Biochemist: The target is acyl carrier protein, with this sequence: MSENEIIERLEKIVRPYVQREDGLNDFKEETDFLKDLEINSANLVDVILDVEDEFNIEIDNTSMEGMLTVGDAKEIIQRKMGTH

The starting nanobody, numbered sequentially along its chain, is: QVQLVESGGGLVQAGGSLRLSCAASGFTDRLLRMGWYRQAPGKQRELVAAIHATGRIKYADFVEGRFTISRGNAKNTVYLQMNSLSVEDTAVYYCATILLSESLTKETYWGQGTQVTVSS

In silico complex, binder last:
């Protein structure tokens, strides 16, 4: 699965939780979930569960703590799919 | 204390149907997801179906439209309607729930399991 495809699927997953919609205009690896998209931190756990379902992976709590940007999420997804 | 009570398992002929129920109680944390997993002898436990608090539903590929997960009126109860059962569906079925902890992490709790046996 290409990096662009992962990022495209991530955008669809996070969109319902975004408070600052203009952050989606340039959705890229540097995009920060809390700062750029203003996703509520409690709802970030919901995003993670949706990511797990989309990619059929498990994201442990340690990985969740390091998932701040779209790039972080992409890296976690790639790693968890590669070890599955 | 978190409690998950499964019911509805049993013996059924191939092609038959069963309905599993699970009621969760004993928590004040926000419920994020409830679902069903299964484990056949000598195999790894695998997801069957899940329903998120948001209403999003996930089915494993092997379900192939035969099972339906739904939520009861009290949102701490879920059902699994299993139709067109085959011998390959024989397993212990576990209810599981994911709660949002006060530290904003996910914590998974498991029921004791209910046996489903499909005879040919």
């Amino acid at each position: 699965m290409s990096e662009n495809e992962i990022i495209e699927r991530l955008e669809k997953i996070v969109r319902p939780y975004v408070q600052r919609e203009d952050g989606l205009n340039d959705f890229k690896e540097e995009t920060d979930f809390l700062k750029d998209l203003e996703i509520n931190s409690a709802n970030l756990v919901d995003v993670i569960l949706d990511v797990e379902d989309e990619f059929n992976i498990e994201i442990d709590n340690t990985s969740m703590e390091g998932m701040l940007t779209v790039g972080d999420a992409k890296e976690i997804i790639q790693r968890k799919m590669g070890t599955h | 204390q978190v409690q998950l009570v499964e019911s509805g398992g049993g013996l059924v002929q191939a092609g038959g149907s069963l309905r599993l129920s699970c009621a969760a109680s004993g928590f004040t944390d926000r419920l994020l997801r409830m679902g069903w997993y299964r484990q056949a002898p000598g195999k790894q436990r695998e997801l069957v179906a899940a329903i998120h608090a948001t209403g999003r539903i996930k089915y494993a590929d092997f379900v192939e439209g035969r099972f339906t997960i739904s939520r009861g009126n009290a949102k701490n109860t879920v059902y699994l309607q299993m139709n067109s059962l085959s011998v390959e569906d024989t397993a212990v079925y576990y209810c599981a729930t994911i709660l949002l902890s006060e530290s904003l992490t996910k914590e998974t709790y498991w029921g004791q399991g209910t046996q489903v046996t499909v005879s040919s």

Structural biologist: Every structure here, and every gain, loss or tie, is computed rather than measured.

Biochemist: What does L32→P do in the nanobody's CDR1?

Structural biologist: It is predicted to bind worse than the starting design, our reference until something outperforms it. Binder L32 rests against target L49, whereas the proline variant has no reliably modelled pose. Proline offers less hydrophobic reach and restricts the backbone, and either could contribute.

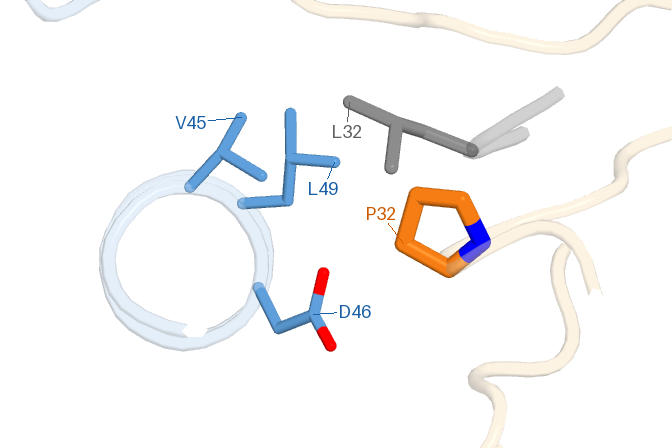
L32→P near target V45, D46 and L49, with the old side chain gray, the new one orange and target residues blue. Throughout, dashed lines are the polar contacts of just the one model drawn; a bond that most other predictions lack is treated as absent in the text.

Biochemist: And L100→M, in CDR3?

Structural biologist: That underperforms in silico. The leucine packs against target V45. Methionine is also hydrophobic, but its flexible, unbranched chain may fit less snugly. This is only an inference, because the variant's placement on the target is uncertain.

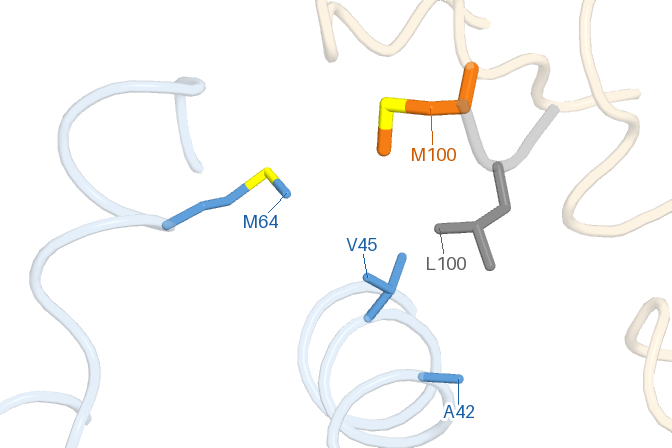
L100→M with target A42, V45 and M64.

Biochemist: What about L100→H at the same position?

Structural biologist: Predicted affinity is about the same, so the reference keeps leucine. Histidine preserves the contact with target V45 and adds A42, while binder L104 trades target A42 for L44. The position apparently tolerates a modestly sized polar ring without profiting from it.

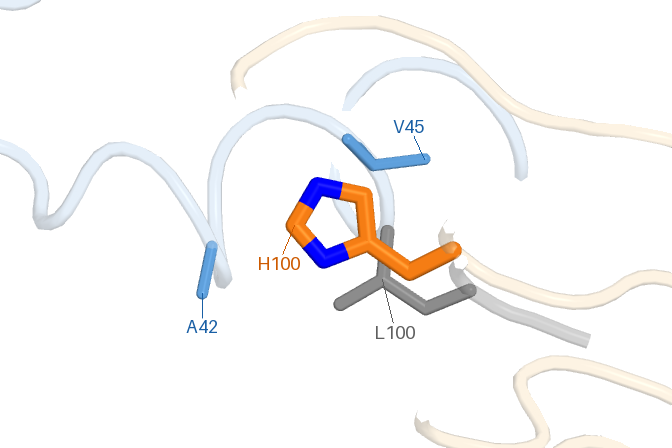
L100→H beside target A42 and V45.

Biochemist: How does R30→L fare in CDR1?

Structural biologist: It is expected to hurt badly. Binder R30 forms a salt bridge with target D46, which a shorter, uncharged leucine cannot make. No dependable arrangement emerges for the variant, but the large drop suggests that this acidic spot needs its positive partner.

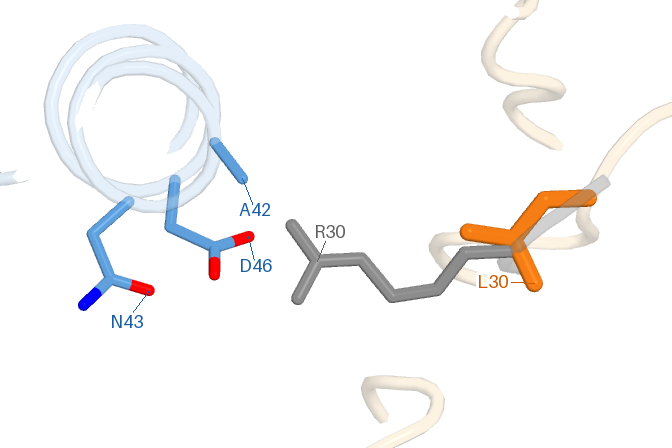
R30→L with target A42, N43 and D46.

Biochemist: What happens with K106→R in CDR3?

Structural biologist: Predicted affinity is lower. The lysine lies against target L49 and M64, pairs with E52 and hydrogen-bonds to the backbone of I59, while its own backbone bonds to target N61. Arginine keeps the charge, but its broad, flat tip may not suit that network. Its own contacts cannot be assigned with confidence.

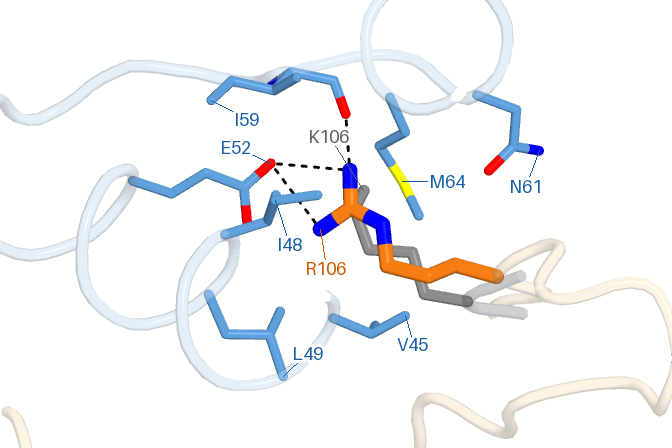
K106→R among target L49, E52, I59, N61 and M64.

Biochemist: Back in CDR1, what about L32→F?

Structural biologist: This variant underperforms the reference in silico. Phenylalanine could in principle replace leucine's hydrophobic contact with target L49, but there is no trustworthy pose to show that. Taken with proline, it suggests that leucine's shape matters beyond simply being nonpolar.

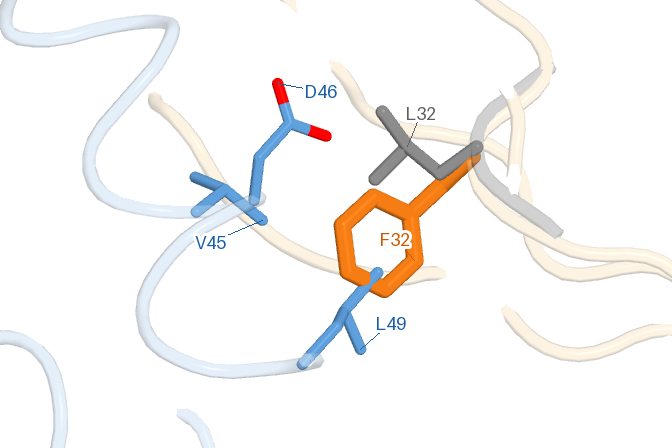
L32→F laid onto the reference pose, with target V45, D46 and L49.

Biochemist: And K106→Y?

Structural biologist: It is predicted to destabilize the complex. Tyrosine cannot reproduce lysine's salt bridge with target E52, and its ring may sit awkwardly where the slender chain runs along target L49 and M64. Where the ring would actually settle is unclear.

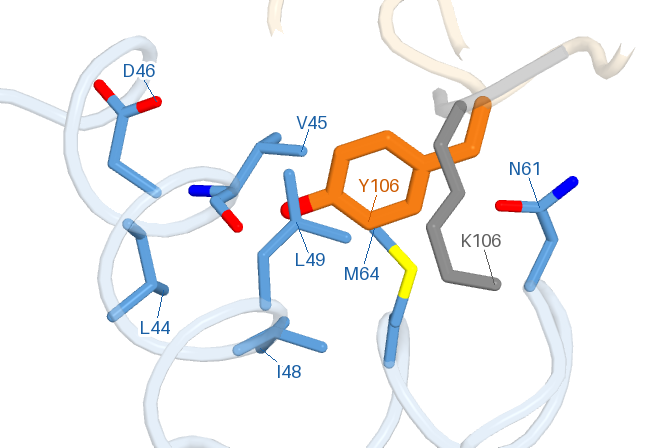
K106→Y superimposed on the reference pose, with target V45, I48, L49, N61 and M64.

Biochemist: What comes of R33→I in CDR1?

Structural biologist: Predicted affinity is far lower. Binder R33 makes a salt bridge with target D53, and with isoleucine the nanobody cannot be placed reliably. As at position 30, a plausible cause is that an acidic residue on the target helix loses a long, positively charged partner.

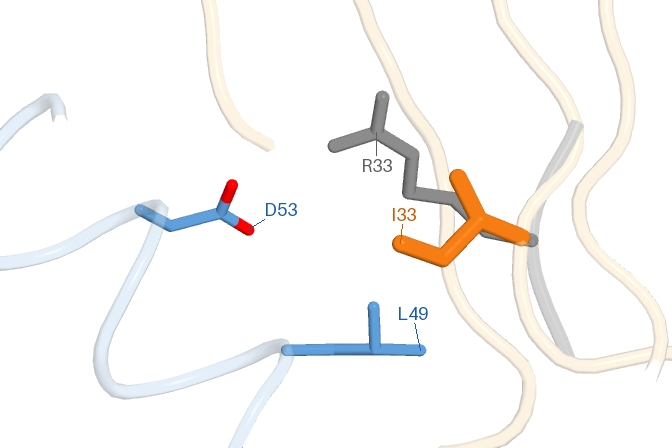
R33→I laid onto the reference pose, with target L49 and D53.

Biochemist: How about L104→T in CDR3?

Structural biologist: That is expected to hurt. The leucine contacts target A42, while the threonine variant's geometry is unresolved. Threonine is more polar and branches next to the backbone, so it might alter the packing or the loop's preferred shape. The contacts don't settle which.

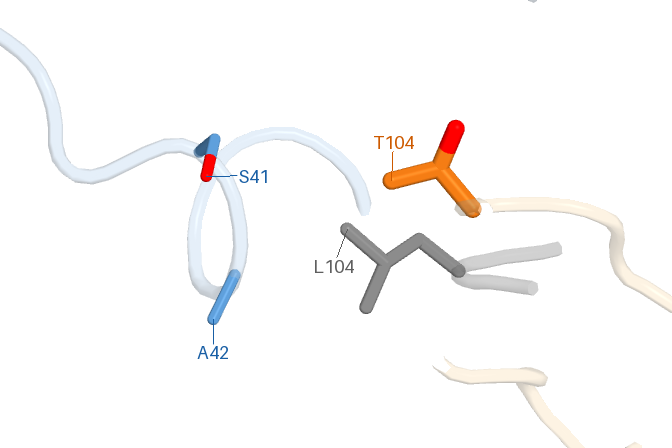
L104→T near target S41 and A42.

Biochemist: In CDR2, what does H52→M do?

Structural biologist: It is predicted to bind worse. Histidine does two jobs here, packing against target L49 and hydrogen-bonding to D53. Methionine might manage the first but is poorly equipped for the second. That is a chemical argument, since the modelled complex is too uncertain to read.

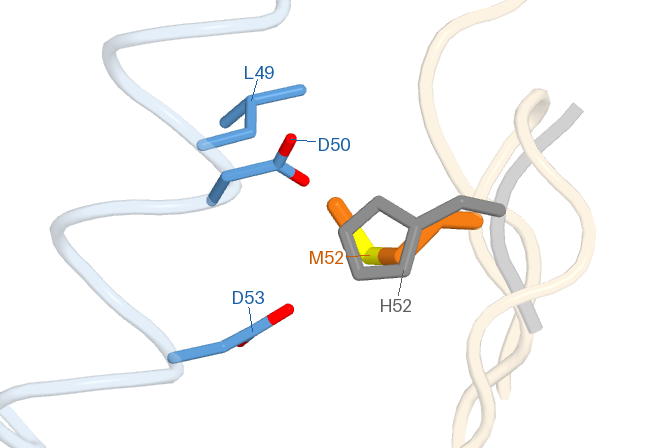
H52→M with target L49, D50 and D53.

Biochemist: What is the result for K106→I?

Structural biologist: It underperforms by a wide margin in silico, with no credible binding pose. Isoleucine lacks both lysine's reach and the amino group that engages target E52 and the I59 backbone. Since arginine and tyrosine also fall short, I infer that this site favors length, slimness and charge together.

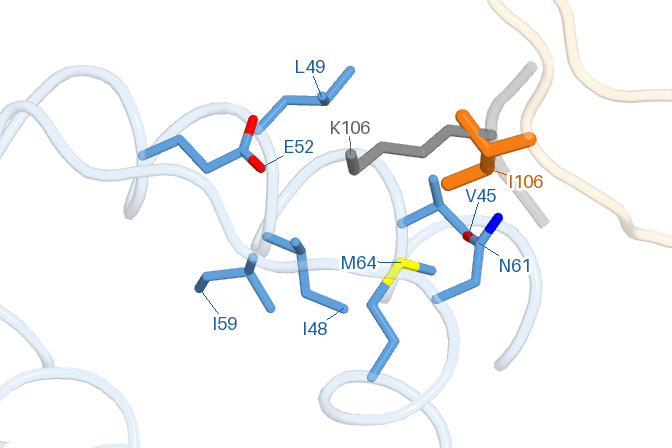
K106→I overlaid on the reference pose, with target L49, E52, I59, N61 and M64.

Biochemist: And L100→W?

Structural biologist: The substitution is predicted to destabilize the complex. Tryptophan may be too bulky for leucine's place against target V45, though there is no firm pose to demonstrate a clash. With histidine tolerated and methionine disfavored, compactness may count for more here than hydrophobicity.

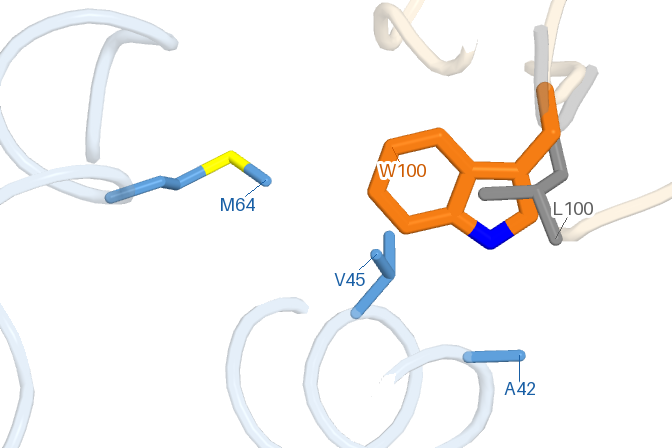
L100→W laid onto the reference pose, with target A42, V45 and M64.

Biochemist: What does T105→R do in CDR3?

Structural biologist: It is predicted to bind better, and this variant becomes the reference. Threonine packs against target N61. Arginine keeps that contact and adds a salt bridge with target E65. The gain probably comes from reaching a carboxylate that the short, neutral threonine leaves unpaired.

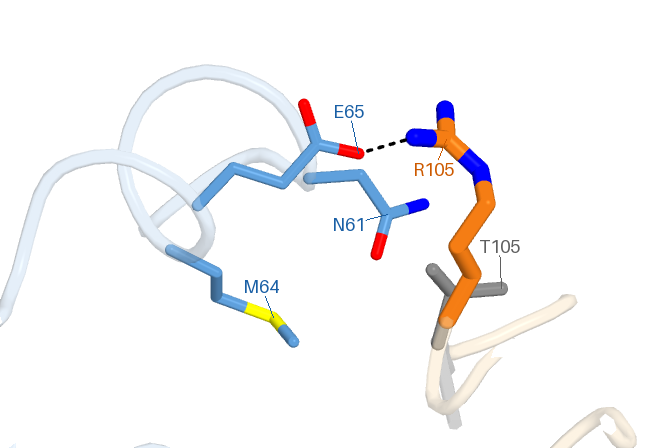
T105→R with target N61, M64 and E65.

Biochemist: On that background, how does R56→N fare in CDR2?

Structural biologist: Predicted affinity is lower, so R56 stays. The arginine lies against target D50 and forms a salt bridge with it. With asparagine the pose shifts, and the new side chain touches target Y17 and hydrogen-bonds to N43 and D46.

Elsewhere, binder R33 gains packing with target L49, and binder Y37 both touches and hydrogen-bonds to target D53. However, binder R30 loses its salt bridge to target D46, binder L32 leaves target L49, and binder H52 loses its hydrogen bond to target D53. The new contacts seem not to repay those losses.

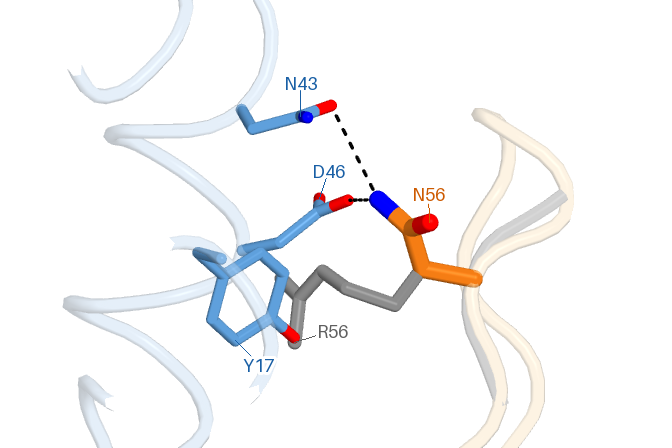
R56→N with the old binder laid onto the new pose, showing target Y17, N43 and D46.

Biochemist: What about I98→L in CDR3?

Structural biologist: It outperforms the reference in silico and is carried forward alongside R105. Isoleucine only grazes target L49, whereas leucine packs against it, presumably because its branch sits one carbon farther out.

The surroundings adjust too. Binder R33 switches its salt bridge from target D53 to E52, binder K106 gives up target E52 and gains packing with V45, and binder L104 leaves target A42. The benefit may therefore reflect both the closer hydrophobic fit and this rearrangement.

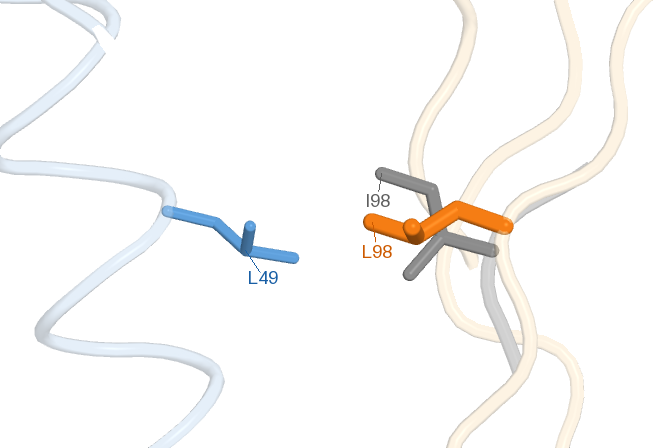
I98→L beside target L49.

Biochemist: And L104→G in the same loop?

Structural biologist: This is expected to help, and it joins the reference. By now the leucine only brushes target N61 and M64, and glycine does the same, so direct contacts don't explain the gain. Binder K106 recovers its salt bridge with target E52 while losing its packing against V45 and L49.

Glycine may give the loop freedom that a branched residue denies it. That would fit the threonine result, although that substitution sits on a different background.

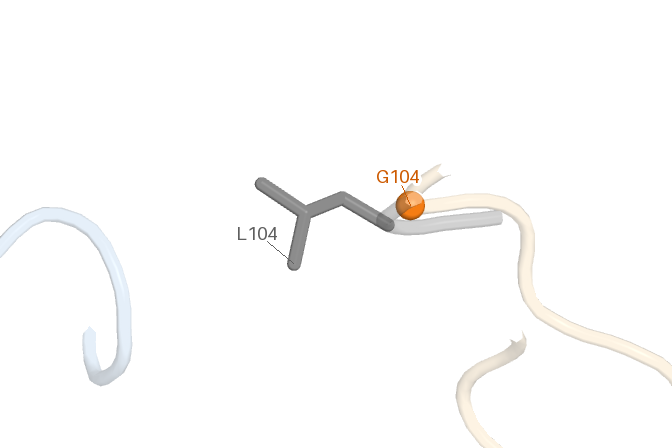
L104→G, with no target residue close enough to be drawn.

Biochemist: Which design is best overall?

Structural biologist: The one carrying I98→L + L104→G + T105→R. It is predicted to bind far better than the start, and its interface is modelled with confidence. Its sequence is: QVQLVESGGGLVQAGGSLRLSCAASGFTDRLLRMGWYRQAPGKQRELVAAIHATGRIKYADFVEGRFTISRGNAKNTVYLQMNSLSVEDTAVYYCATLLLSESGRKETYWGQGTQVTVSS

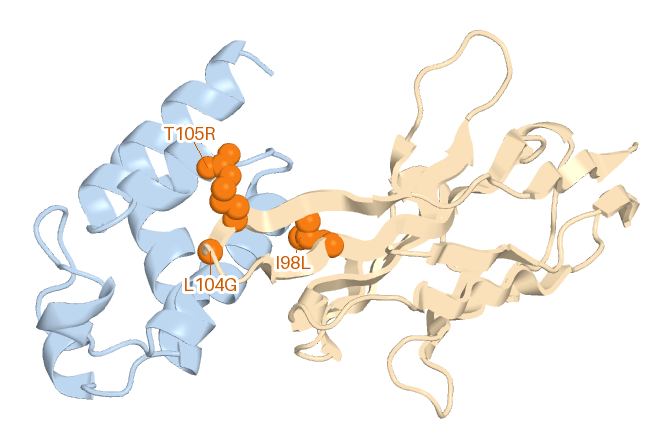
The whole final complex, with the target pale blue, the binder pale orange and the side chains that differ from the start as orange spheres.

Biochemist: So what does this target want from a binder?

Structural biologist: The predictions favor positive charges around a compact hydrophobic center. In the final model, binder R30 pairs with target D46, binder R33 and K106 with target E52, binder R56 with target D50 and D53, and binder R105 with target E65. Position 106 favors lysine even over arginine, plausibly because it also fits against target M64 and bonds to the I59 backbone.

At the center, binder leucines 32, 98 and 100 cover target V45 and L49, with histidine an acceptable alternative at 100. Binder H52 combines packing against target L49 with a hydrogen bond to D53. Binder T54 and K58 also make contacts, but no variant tests them. At 104, the final loop favors glycine, which hardly meets the target.

The predictions argue most strongly against replacing R30, R33 or K106 with a branched hydrophobic residue. They also disfavor proline or phenylalanine at 32, methionine at 52, asparagine at 56, methionine or tryptophan at 100, threonine at 104 and tyrosine at 106. They reward keeping the target's acidic residues paired and matching its hydrophobic patch by shape, without added bulk.